Target, the antitoxin SocA-like Panacea domain-containing protein: MKEITPLIVANWFLTKESMTPKKVQKLVYYAYSWYLTLMNEKVDDLKNKLFDEKIKAWVHEPAIPMLYNEFKEHKYNSIPKINDFNELEYFNLDTIDILNQVWDEYGHYSANQLESITHQEDPWIKARKGFGPLDSCNAVISDKEIFSYYIKQMKNN

Starting binder, a 63-residue minibinder: MDDDTPEELTIEEDLFGPPGMEKMSYEEKLAYYNSVLNSFKPDPSDEDGFYGRLRKWYDRRYL

Backbone model:
């Protein structure tokens, strides 16, 4: 199987429908976050990661800089749907199942609804500590904070 | 890391703001941001909802 990058994950979501860069960034964040939560057992031993790129606590969402650079020419407009993507080149069946679960839950929200949801969750909030609401922030969102938050959400609800 | 000021807030605003956000005052931007920030909260169900399905998936994998 070929290497998984954030762009590969973004392209998987774009096979489902056309969407803005703002929405695709958030879906990739949730794919990474739930993969990290579901594929690991202990917060101090997070070996299984969907990709190695860091996620930053930007103003409007958890953001991956490479995806920003890839899609920035679209601005607030939708990126075209992808019709020609072979998911089995990149993803095993467990990964595809996780991606489908993420799409089924989050894919129906608007970009603004996803912004509201992510801004209420500890991983983004804690990475933004000490910054004002519109301050530029390039702090990395911690894998331990991601795992701790979503494992708790899953098990306590 | 250079000591230069980071690239502008406007790059993120161009991507992720509404049309015309680049022409807004700081106060207009903040009002827009606050209107989005806590406007929505999902209400997931434990047993038949997303978290419940994932919990069953996780338990099967690690039991």
């Amino acid at each position: 199987m070929k290497e998984i990058t954030p762009l590969i994950v973004a392209n998987w979501f774009l096979t489902k429908e056309s969407m803005t860069p703002k929405k695709v960034q958030k879906l990739v964040y949730y794919a990474y976050s739930w993969y990290l939560t579901l594929m690991n057992e202990k917060v101090d031993d997070l070996k299984n990661k969907l990709f190695d790129e860091k996620i930053k606590a930007w103003v409007h969402e958890p953001a991956i800089p490479m995806l920003y650079n890839e899609f920035k020419e679209h601005k607030y407009n939708s990126i075209p749907k992808i019709n020609d993507f072979n998911e089995l080149e990149y993803f095993n069946l467990d990964t595809i199942d996780i991606l489908n679960q993420v799409w089924d839950e989050y894919g129906h929200y608007s970009a603004n609804q996803l912004e509201s949801i992510t801004h209420q969750e500890d991983p983004w909030i804690k990475a933004r500590k000490g910054f004002g609401p519109l301050d530029s922030c390039n702090a990395v969102i911690s894998d331990k904070e991601i795992f701790s938050y979503y494992i708790k959400q899953m098990k306590n609800n | 890391m250079d000591d230069d000021t980071p690239e502008e807030l406007t790059i993120e605003e161009d991507l992720f703001g509404p049309p015309g956000m680049e022409k807004m005052s700081y106060e207009e931007k903040l009002a827009y941001y606050n209107s989005v920030l806590n406007s929505f909260k999902p209400d997931p169900s434990d047993e038949d909802g997303f978290y419940g399905r994932l919990r069953k998936w996780y338990d099967r994998r690690y039991l």

The site is broad and largely helical, and the binder drapes three helices across it. Helix 1 lies against target K22, W58 and Y68. Helix 2 runs past target N112, S116 and H119 and the loop bearing P133 and L134. A binder loop then crosses target Y109 and I117, leading to helix 3, which rests on the hydrophobic patch of target W34, L38, M39 and M154.

All structures and binding outcomes here are computed predictions, with nothing measured at the bench. Each step changes the current lead, initially the starting binder, and is compared with it.

## Step 1: D4→F

Binder D4, in the loop before helix 1, has no stable contact with the target. With phenylalanine there, the design scores about level with the start and is set aside. The ring reaches target W58, Y68 and N69, and binder R53 gains a hydrogen bond to target Q101, but these additions bring no predicted advantage.

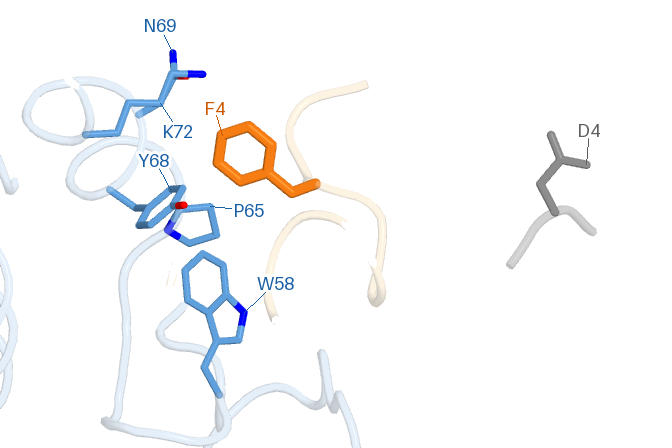
D4→F near target W58, Y68 and N69, with the old binder laid onto the new pose; the old side chain is gray, the new one orange and target residues blue. In every panel, a dashed line is a polar contact in that particular model; only those that persist from model to model count as bonds in the text.

## Step 2: L9→R

In helix 1, binder L9 leans on target S136. The calculation is indifferent to arginine here, so leucine stays. R9 finds no lasting partner, which suggests that the leucine's contact contributes little in this design.

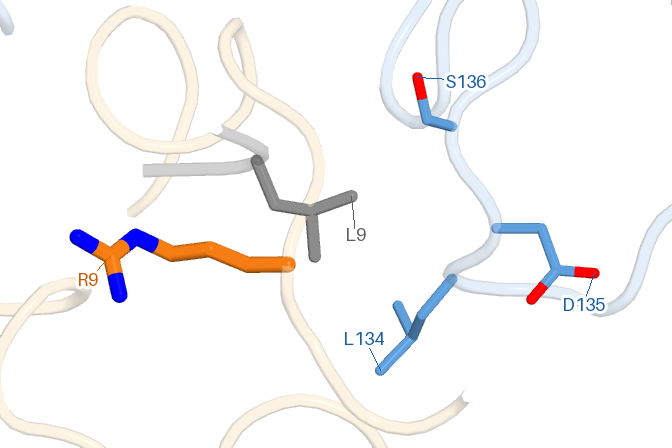
L9→R beside target L134, D135 and S136.

## Step 3: L37→T

Binder L37, in helix 2, lies against target H119 while its backbone hydrogen-bonds to target S116. The threonine variant is a better predicted binder and becomes the current lead. T37 keeps those interactions and adds a hydrogen bond to H119, and the backbone of binder S39 now bonds to S116 too. A small hydroxyl-bearing side chain probably suits the polar histidine better than plain hydrocarbon does.

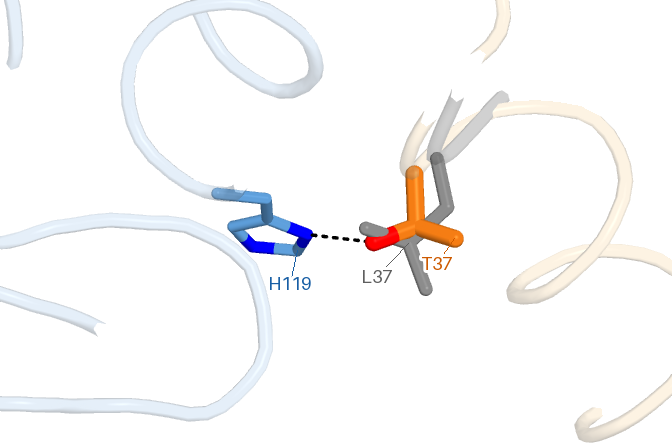
L37→T next to target H119.

## Step 4: D4→F

In the current lead, binder D4 forms a salt bridge with target K56. Substituting phenylalanine leaves predicted binding essentially unchanged, and D4 remains. The ring settles against target W58, P65 and Y68, while the salt bridge goes, as does the backbone hydrogen bond from binder F16 to target K22. Gains and losses may cancel.

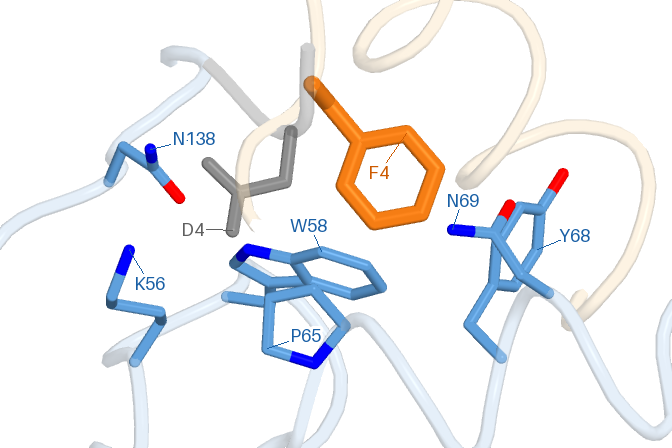
D4→F among target K56, W58, P65 and Y68.

## Step 5: F16→M/R61→Y

Binder F16, in helix 1, touches target P21, K22 and Y68; binder R61, in helix 3, touches target M39 and pairs with the charge of D94. The double change scores about the same and is not kept. M16 contacts target K22 and E61 but lacks the backbone bond to K22. Y61 lies against M39 and D94 without a salt bridge, and binder Y58 loses its bond to the target N40 backbone. The contacts do not explain why these losses are tolerated.

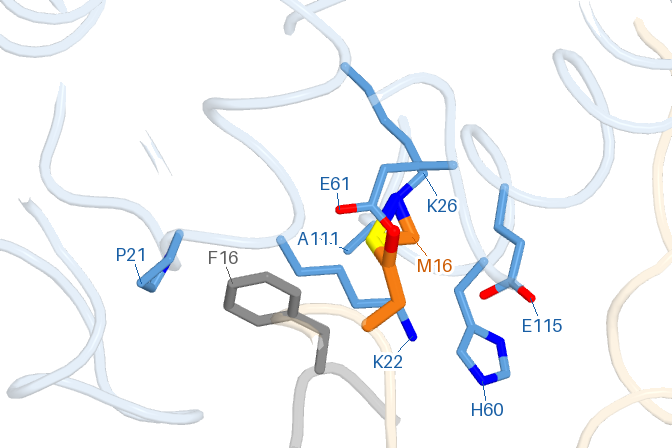
F16→M with target P21, K22, H60 and E61.

## Step 6: F16→L/P44→Y

Binder F16 again starts against target P21, K22 and Y68, while binder P44, in the loop before helix 3, has no regular partner. This pair is favored by the calculation, and both changes enter the current lead.

L16 retains the phenylalanine's contacts and also reaches target W58 and E61. Y44 lies along target E105 and hydrogen-bonds to it. Elsewhere, binder Y32 meets target H60, and binder T37 gives up its backbone bond to target S116. Leucine may fit the pocket better, or tyrosine may anchor the loop; the credit cannot be divided.

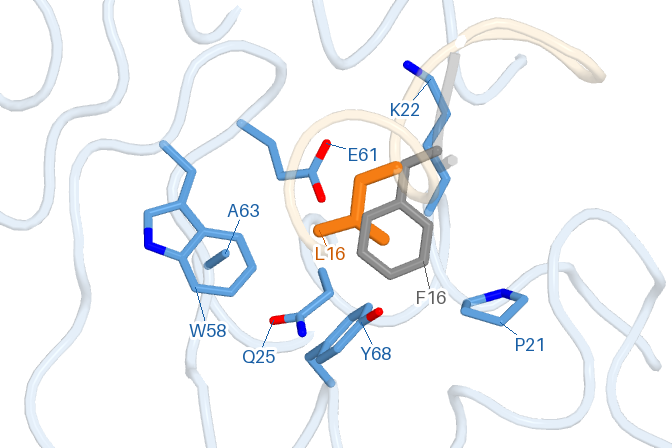
F16→L amid target P21, K22, W58, E61 and Y68.

## Step 7: T37→P

Binder T37 touches target H119 and hydrogen-bonds to it. Proline makes a poorer predicted binder, so threonine is retained. P37 has a backbone bond to target S116 but no hold on H119. Binder K29 picks up target L134, while binder L16 loses its backbone bond to target K22. The missing hydroxyl is a likely cause, as with leucine, and proline may also strain the helix.

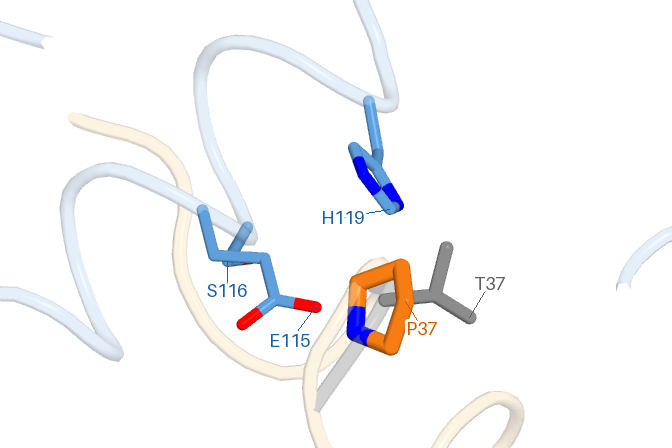
T37→P near target E115, S116 and H119.

## Step 8: E7→S/G17→Y

Binder E7, in helix 1, makes no persistent contact, and G17, just past that helix, only grazes target K22, H60 and Y76. The variant scores on a par with the current lead and is dropped. S7 stays unengaged and Y17 merely brushes Y76, so neither seems to offer the target much. Binder L16 loses contact with target W58 and E61 and its bond to K22, at no evident cost.

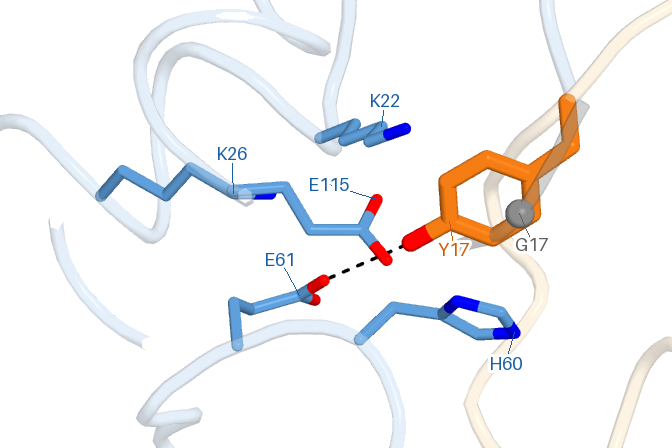
G17→Y with target K22, K26, H60, E61 and E115.

## Step 9: Y33→H

From helix 2, binder Y33 spans target V59, H119, P133 and L134. Histidine is neither favored nor disfavored, and tyrosine stays. The smaller ring keeps only P133. Neighbors may compensate: binder K29 reaches target L134, binder Y32 rests against target E115, and binder T37 regains its backbone bond to target S116, though it sits less closely against H119.

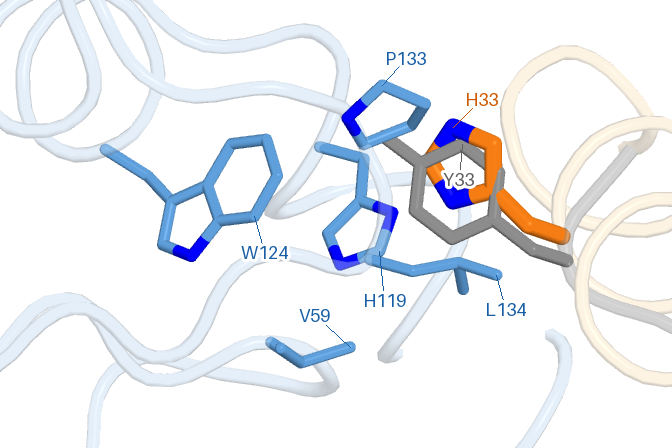
Y33→H among target V59, H119, P133 and L134.

## Step 10: L16→H

Binder L16 is surrounded by target P21, K22, W58, E61 and Y68. With histidine the prediction holds steady, so the current lead stands. H16 keeps the backbone bond to K22, touches target K22, Q25, H60 and E61, and hydrogen-bonds to E61. This pocket has both aromatic and polar walls, and new polar contacts plausibly offset the lost hydrophobic ones.

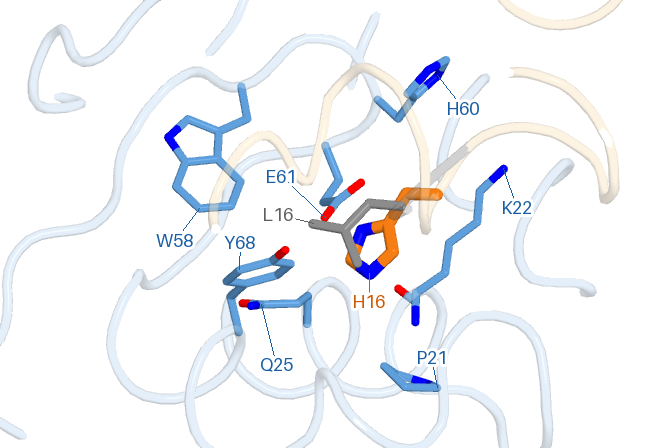
L16→H with target K22, Q25, W58, H60, E61 and Y68.

## Step 11: G20→L/P42→W

Both positions are in binder loops: G20 skims target Y76, and P42 sits on target Y109 and I117. The variant scores far below the current lead and is discarded.

L20 has no stable partner. W42 contacts target E105, Y106, Y109 and I117 and hydrogen-bonds to Y109, but the binder shifts on the target. Binder L15 leaves target Y68, binder L16 leaves target K22, and binder D14 approaches the like charge of target E61. The bulky tryptophan may displace the binder, or losing glycine's flexibility may distort the earlier loop; this step cannot distinguish the two.

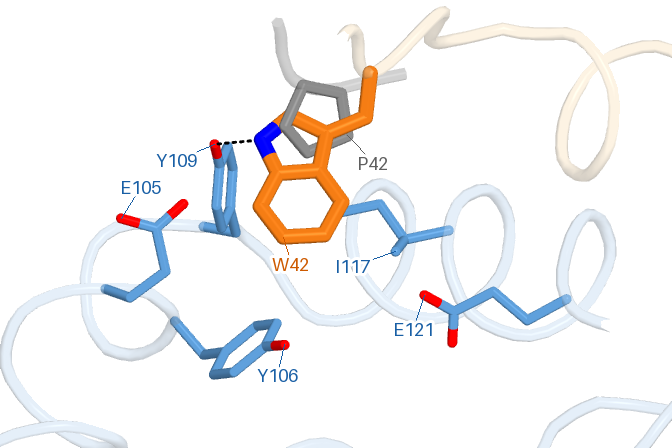
P42→W beside target E105, Y106, Y109, I117 and E121.

## Step 12: Y51→T

Binder Y51, in helix 3, contacts target W34, Q153, M154 and N157. Threonine is disfavored by the calculation and is not adopted. T51 keeps the other partners and hydrogen-bonds to N157, but no longer reaches W34. The preceding loop also adjusts: binder P42 leaves target Y109, and binder Y44 switches its hydrogen bond from target E105 to Y106. Lost aromatic packing against W34 is a likely cost.

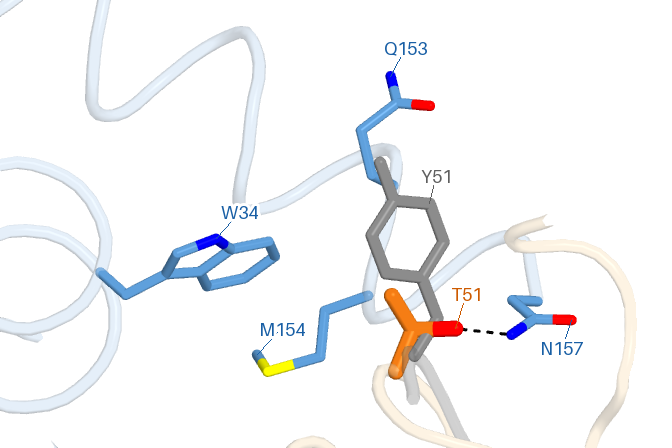
Y51→T with target W34, Q153, M154 and N157.

## Step 13: R55→Q

Also in helix 3, binder R55 makes only glancing contact with target M154 and K155. Glutamine gives a comparable predicted binder, and arginine is kept. Q55 sits more closely against both residues and removes a positive charge near the lysine, yet apparently neither effect matters much.

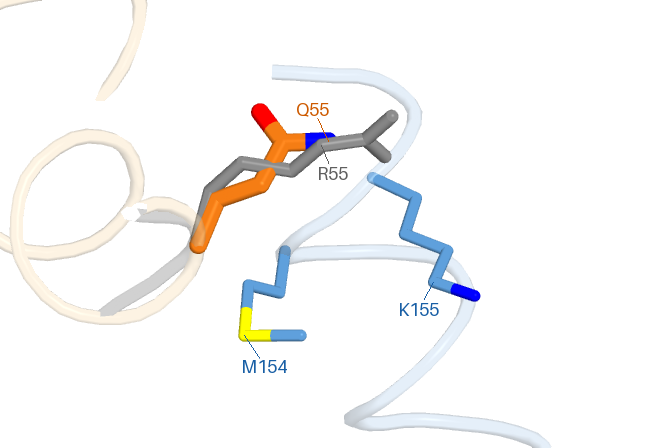
R55→Q next to target M154 and K155.

## Step 14: E12→A

Binder E12, in helix 1, lies against target W58 and Y68. The alanine variant scores above the current lead and replaces it. A12 touches the same rings, while binder L9 now contacts target S136, binder T10 hydrogen-bonds to it, and binder E13 meets target V59. Binder L16 loses its packing against target K22. A methyl group probably suits this aromatic surface better than a carboxylate, and may let the helix settle closer.

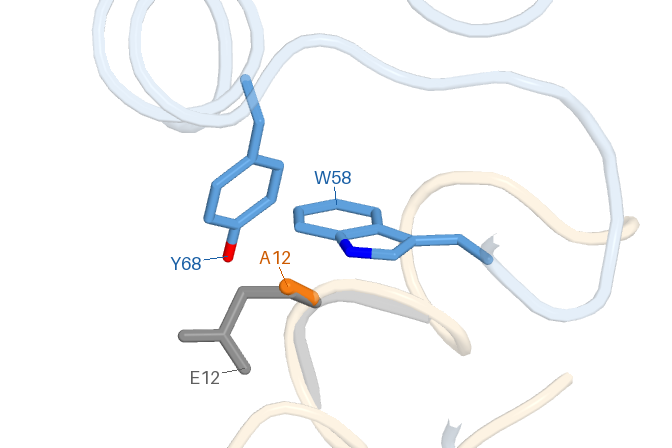
E12→A against target W58 and Y68.

## Step 15: Y33→H

Binder Y33 now contacts target H119, P133 and L134. The histidine variant roughly ties with the current lead and is not carried forward. As before, H33 holds only P133, and binder T37 trades close packing against H119 for a backbone bond to target S116. The tyrosine's full reach appears dispensable in both backgrounds.

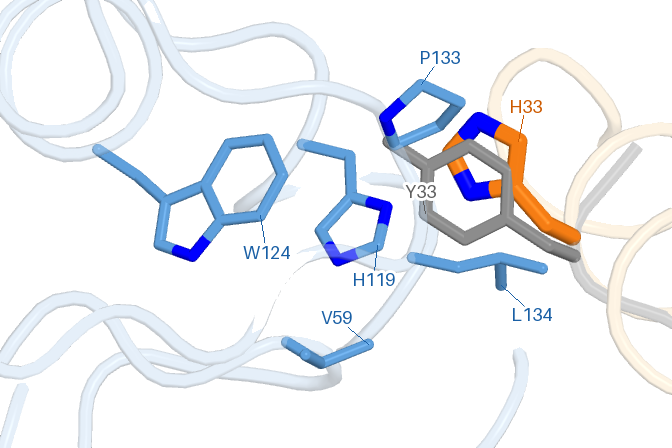
Y33→H near target H119, W124, P133 and L134.

## Step 16: D4→F

In the current lead, binder D4 has no consistent target partner. Phenylalanine here yields a better predicted binder, which becomes the current lead. F4 covers target W58, P65 and Y68, and binder L16 loses touch with target E61.

The ring had these same partners in step 4, so its contacts alone do not explain the different outcome. It now displaces no salt bridge, but neither did it in step 1. One possibility is that it benefits from sharing W58 and Y68 with binder A12 instead of a glutamate.

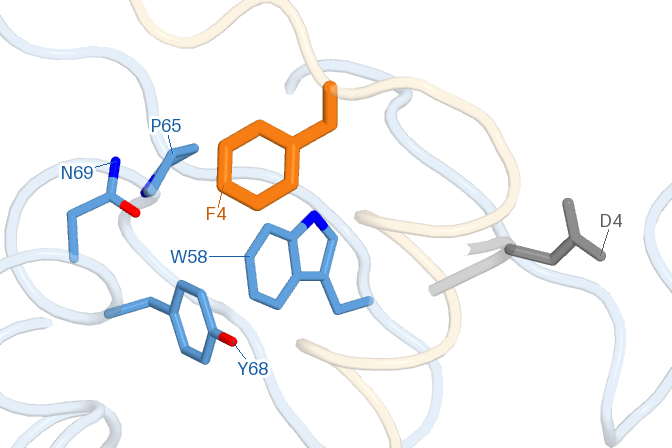
D4→F with target W58, P65, Y68 and N69, the old binder laid onto the new pose.

## What the predictions favor

The best design of the series carries D4→F/E12→A/F16→L/L37→T/P44→Y and is a far better predicted binder than the start.

Its sequence: MDDFTPEELTIAEDLLGPPGMEKMSYEEKLAYYNSVTNSFKPDYSDEDGFYGRLRKWYDRRYL

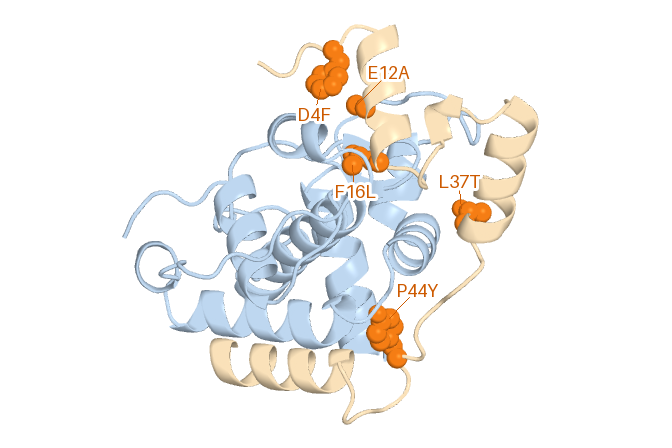
The whole final complex, with the target pale blue, the binder pale orange and side chains that differ from the start as orange spheres.

Against target W58 and Y68, the predictions favor nonpolar binder residues: a small alanine at 12 and a phenylalanine at 4, the latter helping only in the background that includes A12. Binder position 16 is more permissive, taking leucine or histidine about equally. At 37, threonine is preferred to leucine or proline, probably for its hydrogen bond to target H119. Binder Y44, bonded to target E105, is favored together with L16, though neither change is tested alone.

In helix 3, the calculation prefers an aromatic residue at 51, long enough to reach target W34, over threonine. Binder F50, L54, W57 and Y58 cover the surrounding hydrophobic patch, while binder Y32, V36 and F40 line the target helix around N112 to I117. These are never varied, so their importance is inferred from the structure alone.

The changes to avoid are proline at 37, threonine at 51, and the bulky pair G20→L/P42→W. Extra local contacts are no guarantee of better predicted binding, particularly when the rest of the binder has to move.